User: The target is a prophage protein from Bacillota.

Target sequence: MLKTNKSITLTGYSIIENKQVAYMNATISTDGGNVGSVTRSIQNQELYNANKVEVRADMDAFDKQLYAIEDELVGGATSEA

Starting minibinder: SMIERKFARLLRESEQMLDEVERKAKKLPESPDKQNHLNFIAQHKGSLKEYREEFEKIARESGDLKKLKDVYDYLENLYEFAREWRAKVFQ

In silico complex, binder last:
Amino acid sequence: MLKTNKSITLTGYSIIENKQVAYMNATISTDGGNVGSVTRSIQNQELYNANKVEVRADMDAFDKQLYAIEDELVGGATSEA
Amino acid sequence: SMIERKFARLLRESEQMLDEVERKAKKLPESPDKQNHLNFIAQHKGSLKEYREEFEKIARESGDLKKLKDVYDYLENLYEFAREWRAKVFQ
């Protein structure tokens, strides 16, 4: 009997002045819709310190997208257009 | 001003909501999920602090309404997300 598991990986970057300032990565199991490990790192401290609000907004937007994907996977047949 | 009052109120509501979910998360059994929740809450509390500081700076230095509304929109997105997240995770 074949048994499979599928997952979605979401990777995000906050880009300031054409440089990667923050990196975010997370996985969601498509079977259960659970958010797995979430990794965040600041890759350029000086640009982060000068652009904290924009970088924070990008990190918050990443989290919003992450849980929107989870909602679609868990909800399955929620809203129909 | 009106936008300043709206921002302060939404900030307070967001802080209260994150404090509530933090208390609930700390009562969870030790697990990777508990740590993810606590790290998530800490990140968003950090965002509230930065949004407040930037909003106050703009209001003090220029009063540029467009820039104030941009930061207000970031706060509003955080609030809406936190409310939905609280309902899903902690009921």
């Amino acid at each position: 009997m074949l048994k499979t598991n599928k997952s979605i990986t979401l990777t995000g970057y906050s880009i300031i002045e054409n440089k990667q300032v923050a990196y975010m990565n997370a996985t969601i199991s498509t079977d259960g819709g659970n958010v797995g490990s979430v990794t965040r790192s600041i890759q350029n401290q000086e640009l982060y310190n000068a652009n904290k609000v924009e970088v924070r907004a990008d990190m918050d937007a990443f989290d919003k997208q992450l849980y929107a994907i989870e909602d679609e996977l868990v909800g399955g047949a929620t809203s129909e257009a | 001003s009106m936008i300043e009052r709206k921002f302060a109120r939404l900030l307070r509501e967001s802080e209260q909501m994150l404090d509530e979910v933090e208390r609930k998360a700390k009562k969870l059994p030790e697990s990777p999920d508990k740590q993810n929740h606590l790290n998530f809450i800490a990140q968003h509390k950090g965002s509230l602090k930065e949004y407040r500081e930037e909003f106050e700076k703009i209001a003090r230095e220029s009063g540029d309404l467009k820039k104030l509304k941009d930061v207000y929109d970031y706060l509003e997105n955080l609030y809406e997300f936190a409310r939905e997240w609280r309902a899903k995770v902690f009921q």

All structures and binding outcomes here are computed predictions, not measurements.

The first candidate is Q43→H/F81→N. Binder Q43, in helix 2, contacts target R40, R56 and M59, while F81, in helix 3, rests against target D63, K64 and Y67. Is it true that binding would be unaffected?

Advisor: No, predicted binding rises greatly, and this becomes the baseline. H43 keeps glutamine's contacts, while N81 keeps the packing and adds hydrogen bonds to the target backbone at D60 and K64. A small amide may suit this charged patch better than phenylalanine, though neither mutation is tested alone.

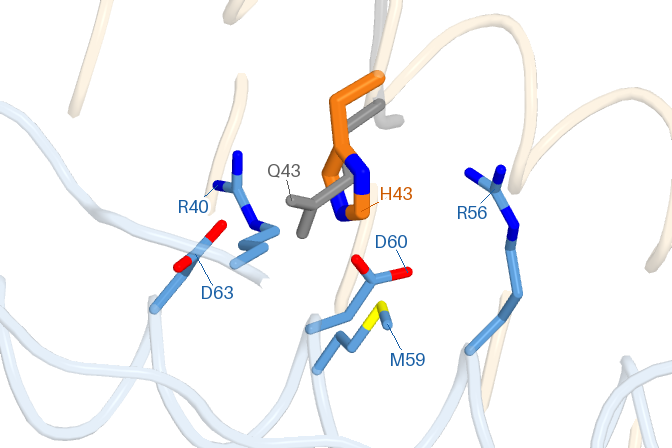
Q43→H, with the old side chain gray, the new one orange, and target R40, R56, M59, D60 and D63 blue. Dashes in these pictures mark polar contacts in a single prediction; the description keeps to bonds found in a majority of the models.

User: What would you expect from E54→D/K88→S? Binder E54 lies against target V53, and K88 forms a salt bridge with target E70.

Advisor: Probably much weaker binding. The binder sits differently, and neither new residue holds a steady contact, perhaps because both are too short.

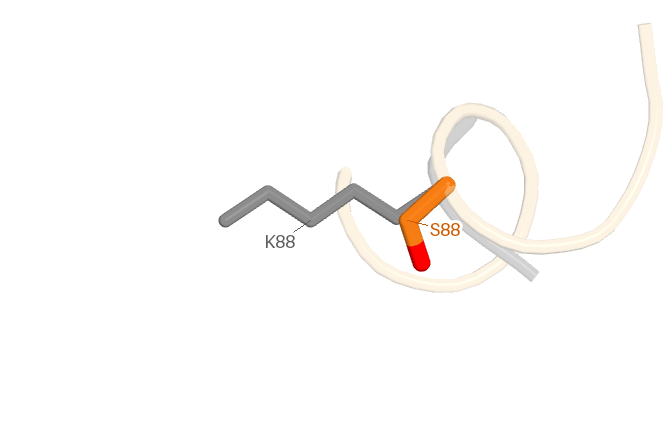
K88→S, with the old binder overlaid on the new pose.

User: How should S47→T/K88→Q rank against the baseline? Binder S47, in helix 2, hydrogen-bonds to target R56 and D60, and K88 pairs with target E70.

Advisor: About level in the predictions, so the baseline stays. T47 keeps the bond to R56, while Q88 hydrogen-bonds to E70 and leans on target Y67. A long polar side chain apparently can replace the charge.

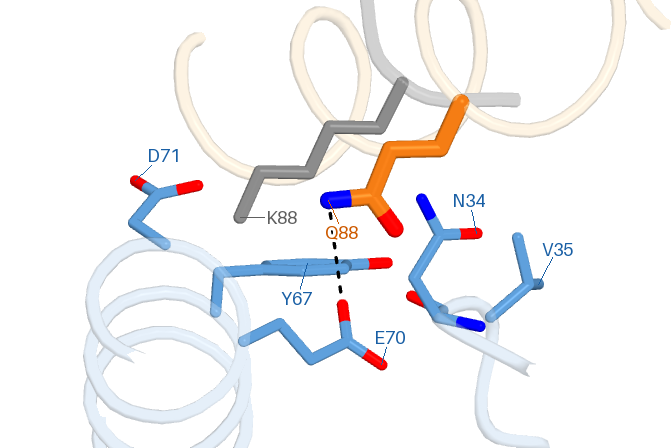
K88→Q near target Y67, E70 and D71.

User: Would G46→E/Y74→M leave binding unchanged? Binder G46 grazes target R56, and Y74, in helix 3, covers target V53 and A57.

Advisor: No, computed binding drops sharply. No reliable pose emerges, so losing aromatic cover over that hydrophobic patch is only a possible cause.

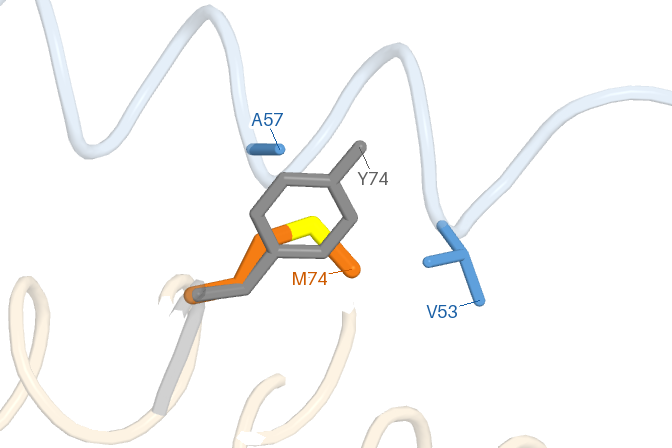
Y74→M on the baseline's pose, beside target V53 and A57.

User: What might D33→N/Y51→E do? Binder D33 only brushes target N34. Y51, in helix 2, sits against target V53 and R56, hydrogen-bonding to D60 and the backbone of R56 and A57.

Advisor: It is predicted to weaken binding greatly, with no dependable pose. Glutamate would lack the ring's packing and could repel target D60, although D33→N may also contribute.

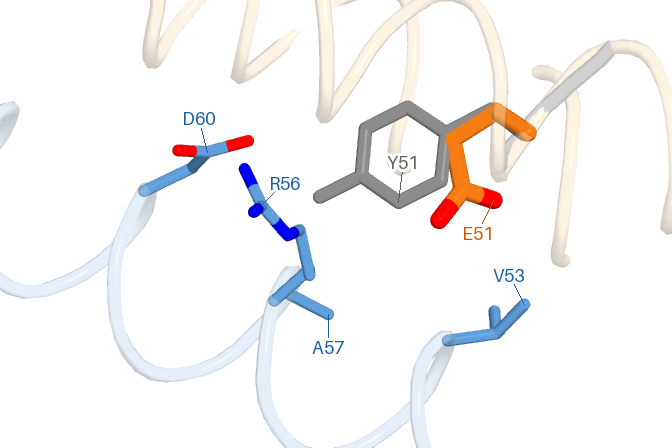
Y51→E on the baseline's pose, with target V53, R56, A57 and D60.

User: Where does F40→I/W85→I rank? These binder aromatics, in helices 2 and 3, each only skim target Y67 in the baseline.

Advisor: Far above it in predicted binding, making a new baseline that also retains H43 and N81. I85 settles against Y67, while I40 lightly touches target V38, R40 and Y67. Compact hydrophobic side chains may fit here better than bulky rings, but the contacts change little for so large a gain, and the credit cannot be divided.

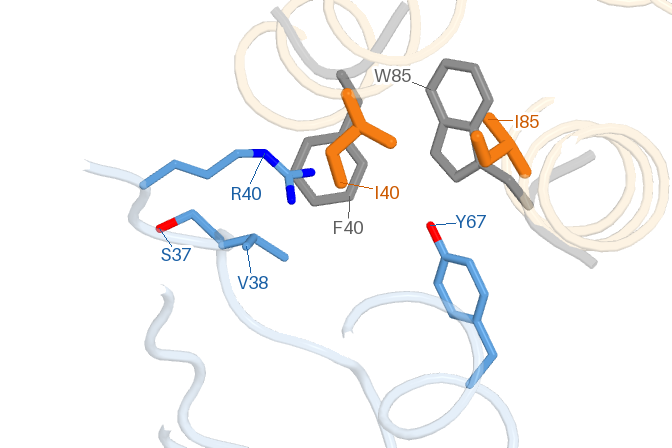
F40→I/W85→I with target S37, V38, R40 and Y67.

User: Is binding indifferent to S47→L/N81→F? Binder S47 bonds to target R56 and D60, while N81 bonds to the D60 backbone and lies against target K64 and Y67.

Advisor: No, modelled binding falls steeply, and the binder's placement is uncertain. Neither new side chain can hydrogen-bond, which plausibly matters on such a polar surface.

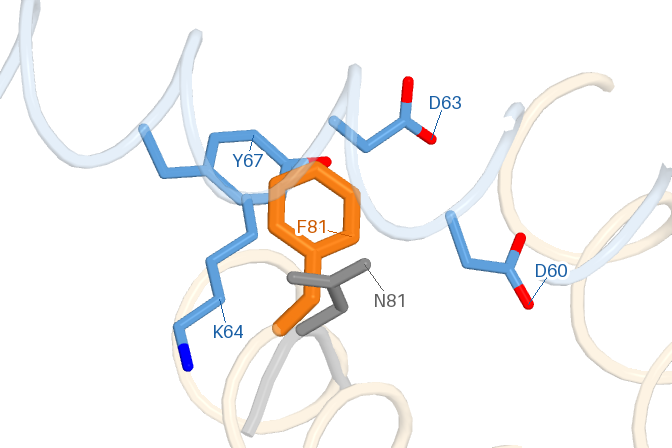
N81→F on the baseline's pose, with target D60, D63, K64 and Y67.

User: What do you expect of S47→A/I85→N? It changes the binder's serine at target R56 and D60, and its isoleucine against target Y67.

Advisor: Probably a large loss of binding. A47 touches R56 without hydrogen bonds, N85 hardly reaches Y67, and binder H44 loses target D63. Both the missing hydroxyl and the reduced hydrophobic contact could be responsible.

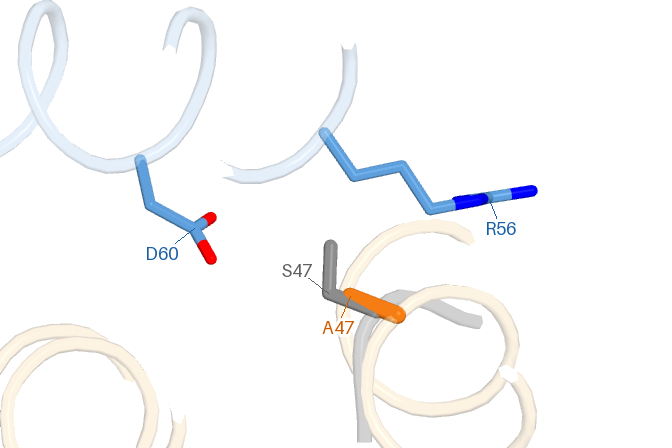
S47→A beside target R56 and D60.

User: How does S47→V/N81→K compare with the baseline? Both original residues hydrogen-bond to target D60, among other contacts.

Advisor: It is predicted to rank far below. The pose shifts, V47 merely rests on target R56, and K81 scarcely meets D60. Valine resembles the tolerated threonine without its hydroxyl, which suggests lost hydrogen bonding matters, though it is lost at both positions.

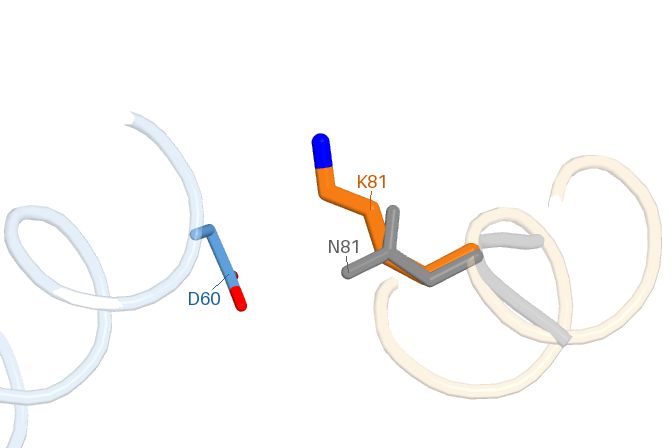
N81→K near target D60, with the old binder overlaid on the new pose.

User: Would binding stay the same with N36→Y/E84→I? Binder N36 touches target S37, while E84 lies against target Y67, near the similarly charged D71.

Advisor: No, predicted binding drops. Y36 spreads over target G36, S37 and V38 and bonds to E70, while I84 keeps the Y67 contact without the repulsion. However, binder H43 and H44 lose their hydrogen bonds to target D60 and D63, which may outweigh those gains.

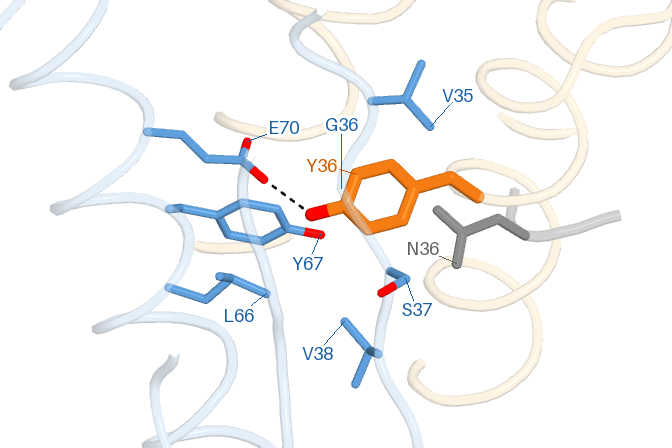
N36→Y with target G36, S37, V38 and E70 among its neighbors.

User: What effect, if any, would G46→W/E54→Y have? In helix 2, binder G46 just reaches target R56, and E54 meets target V53.

Advisor: It probably weakens binding. W46 lies on R56 and Y54 on V53, but binder S47 loses its packing against R56, as does binder E50 against target K52. The larger rings may disturb their neighbors.

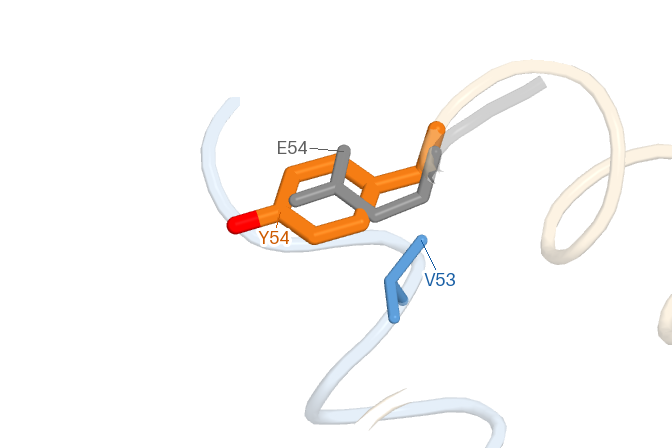
E54→Y beside target V53.

User: Where would you place H43→Y/N77→W? Binder H43 contacts target R40, R56 and M59 and hydrogen-bonds to D60. N77, in helix 3, bonds to the D60 backbone and touches target K64.

Advisor: Far below the baseline in computed binding. Y43 contacts R56 and M59, and W77 lies across target A57, A61 and K64. Both bonds to D60 disappear, and the added bulk apparently cannot compensate.

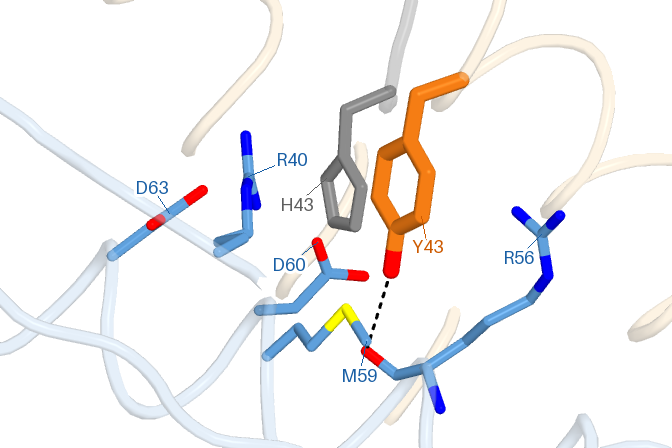
H43→Y with target R40, R56, M59, D60 and D63.

User: Is it true that Y51→N/E54→Q would make no difference? Both binder residues touch target V53, and Y51 also bonds to target R56, A57 and D60.

Advisor: No, binding is expected to fall greatly, and no trustworthy pose is found. Asparagine is probably too short to span tyrosine's contacts, though E54→Q may share the blame.

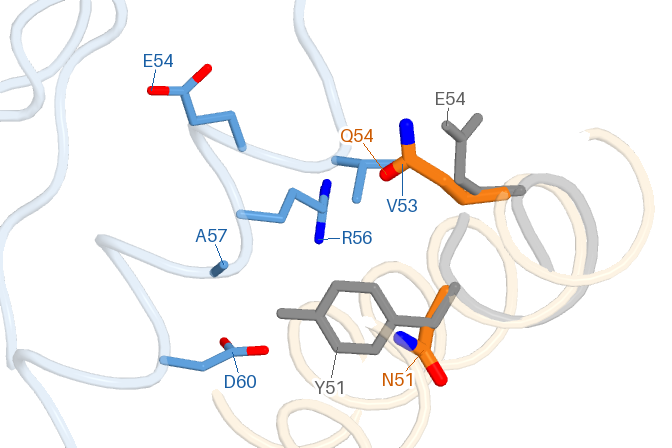
Y51→N/E54→Q on the baseline's pose, near target V53, R56, A57 and D60.

User: What should E54→W/L78→Y do? Binder E54 rests on target V53, and L78, in helix 3, grazes target D60.

Advisor: Probably weaken binding a great deal. W54 and Y78 make much the same contacts, which leaves the drop unexplained locally. The effect may be indirect, since binder H43 loses its bond to D60 and H44 its packing against target D63.

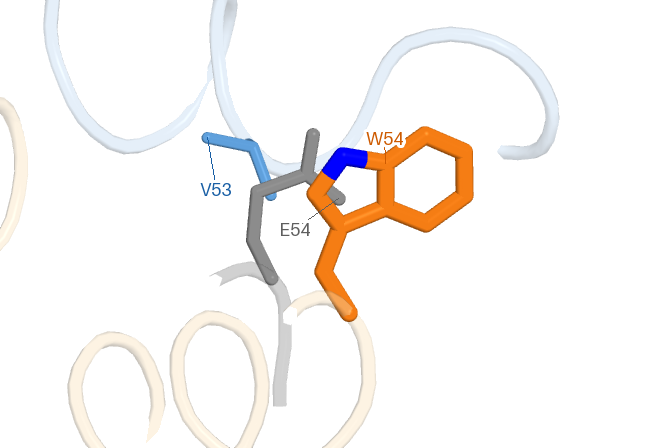
E54→W beside target V53.

User: How should H44→K/Y51→Q rank? Binder H44 hydrogen-bonds to target D63, and Y51 bridges target V53, R56, A57 and D60.

Advisor: Far below the baseline, by prediction, with no settled pose. Lysine might seem suited to D63, but it may fit poorly, or losing tyrosine may overwhelm any benefit.

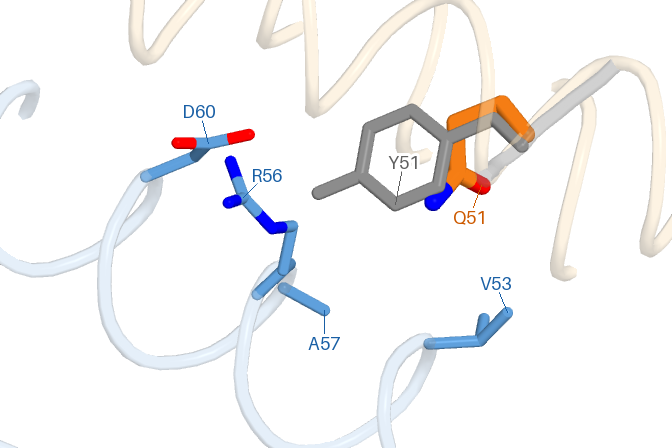
Y51→Q on the baseline's pose, with target V53, R56, A57 and D60.

User: Would S47→T/Y51→N leave binding unaffected? Both original residues hydrogen-bond to target R56 and D60.

Advisor: No, predicted binding is much weaker, and the pose is unresolved. T47 is tolerated alongside Q88 on the earlier baseline, so Y51→N is the likelier cause.

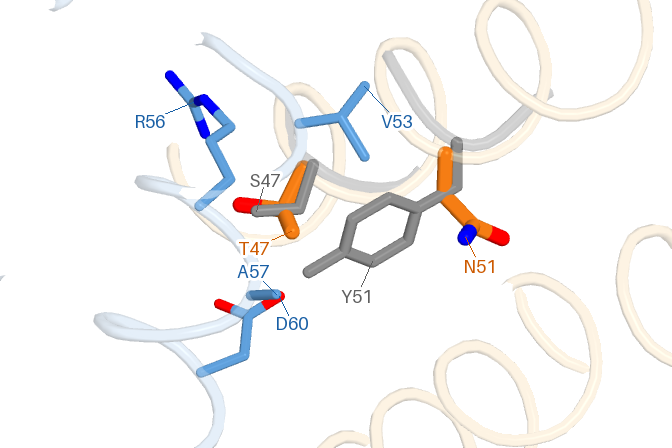
S47→T/Y51→N on the baseline's pose, with target V53, R56, A57 and D60.

User: What would you expect from Y51→F/Y74→E? Both binder tyrosines contact target V53 and A57, and Y51 also bonds to target R56 and D60.

Advisor: Probably far weaker binding, with no reliable pose to inspect. F51 keeps the ring but lacks the hydroxyl, while E74 would put a charge against a hydrophobic patch. Either could account for the loss.

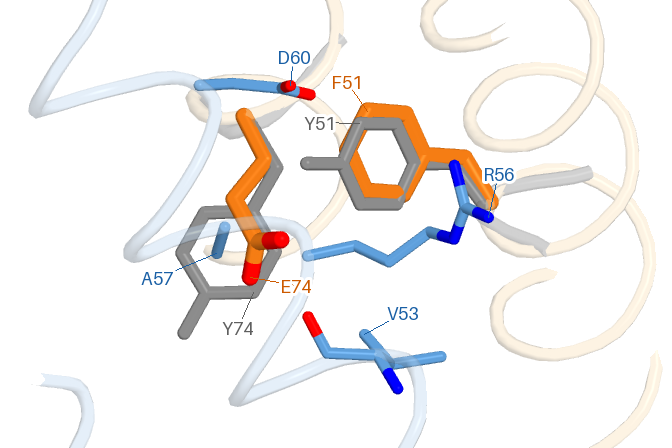
Y51→F/Y74→E on the baseline's pose, with target V53, R56, A57 and D60.

User: Which candidate is best overall?

Advisor: The one carrying F40→I/Q43→H/F81→N/W85→I, which has a confidently modelled interface and is predicted to bind far better than the start.

Its sequence: SMIERKFARLLRESEQMLDEVERKAKKLPESPDKQNHLNIIAHHKGSLKEYREEFEKIARESGDLKKLKDVYDYLENLYENAREIRAKVFQ

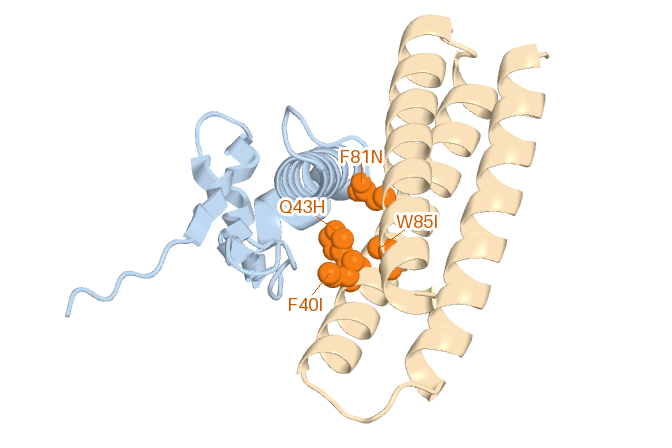
The final complex, with the target pale blue, the binder pale orange and the mutated side chains as orange spheres.

User: What does this target want from a binder?

Advisor: The predictions favor a hydrogen-bonded center around target R56, D60 and D63. Binder helix 2 supplies histidines at 43 and 44, a small hydroxyl side chain at 47 and tyrosine at 51, while helix 3 reaches the D60 backbone through asparagines at 77 and 81.

On one flank, they favor binder Y74 and E54 against target V53. On the other, they favor isoleucines at binder 40 and 85 near target Y67, and lysine or glutamine at binder 88 reaching target E70.

They disfavor replacing Y51, trading central hydrogen bonds for hydrophobic bulk, and adding large rings around the edges. Because the mutations come in pairs, each single-position preference remains an inference.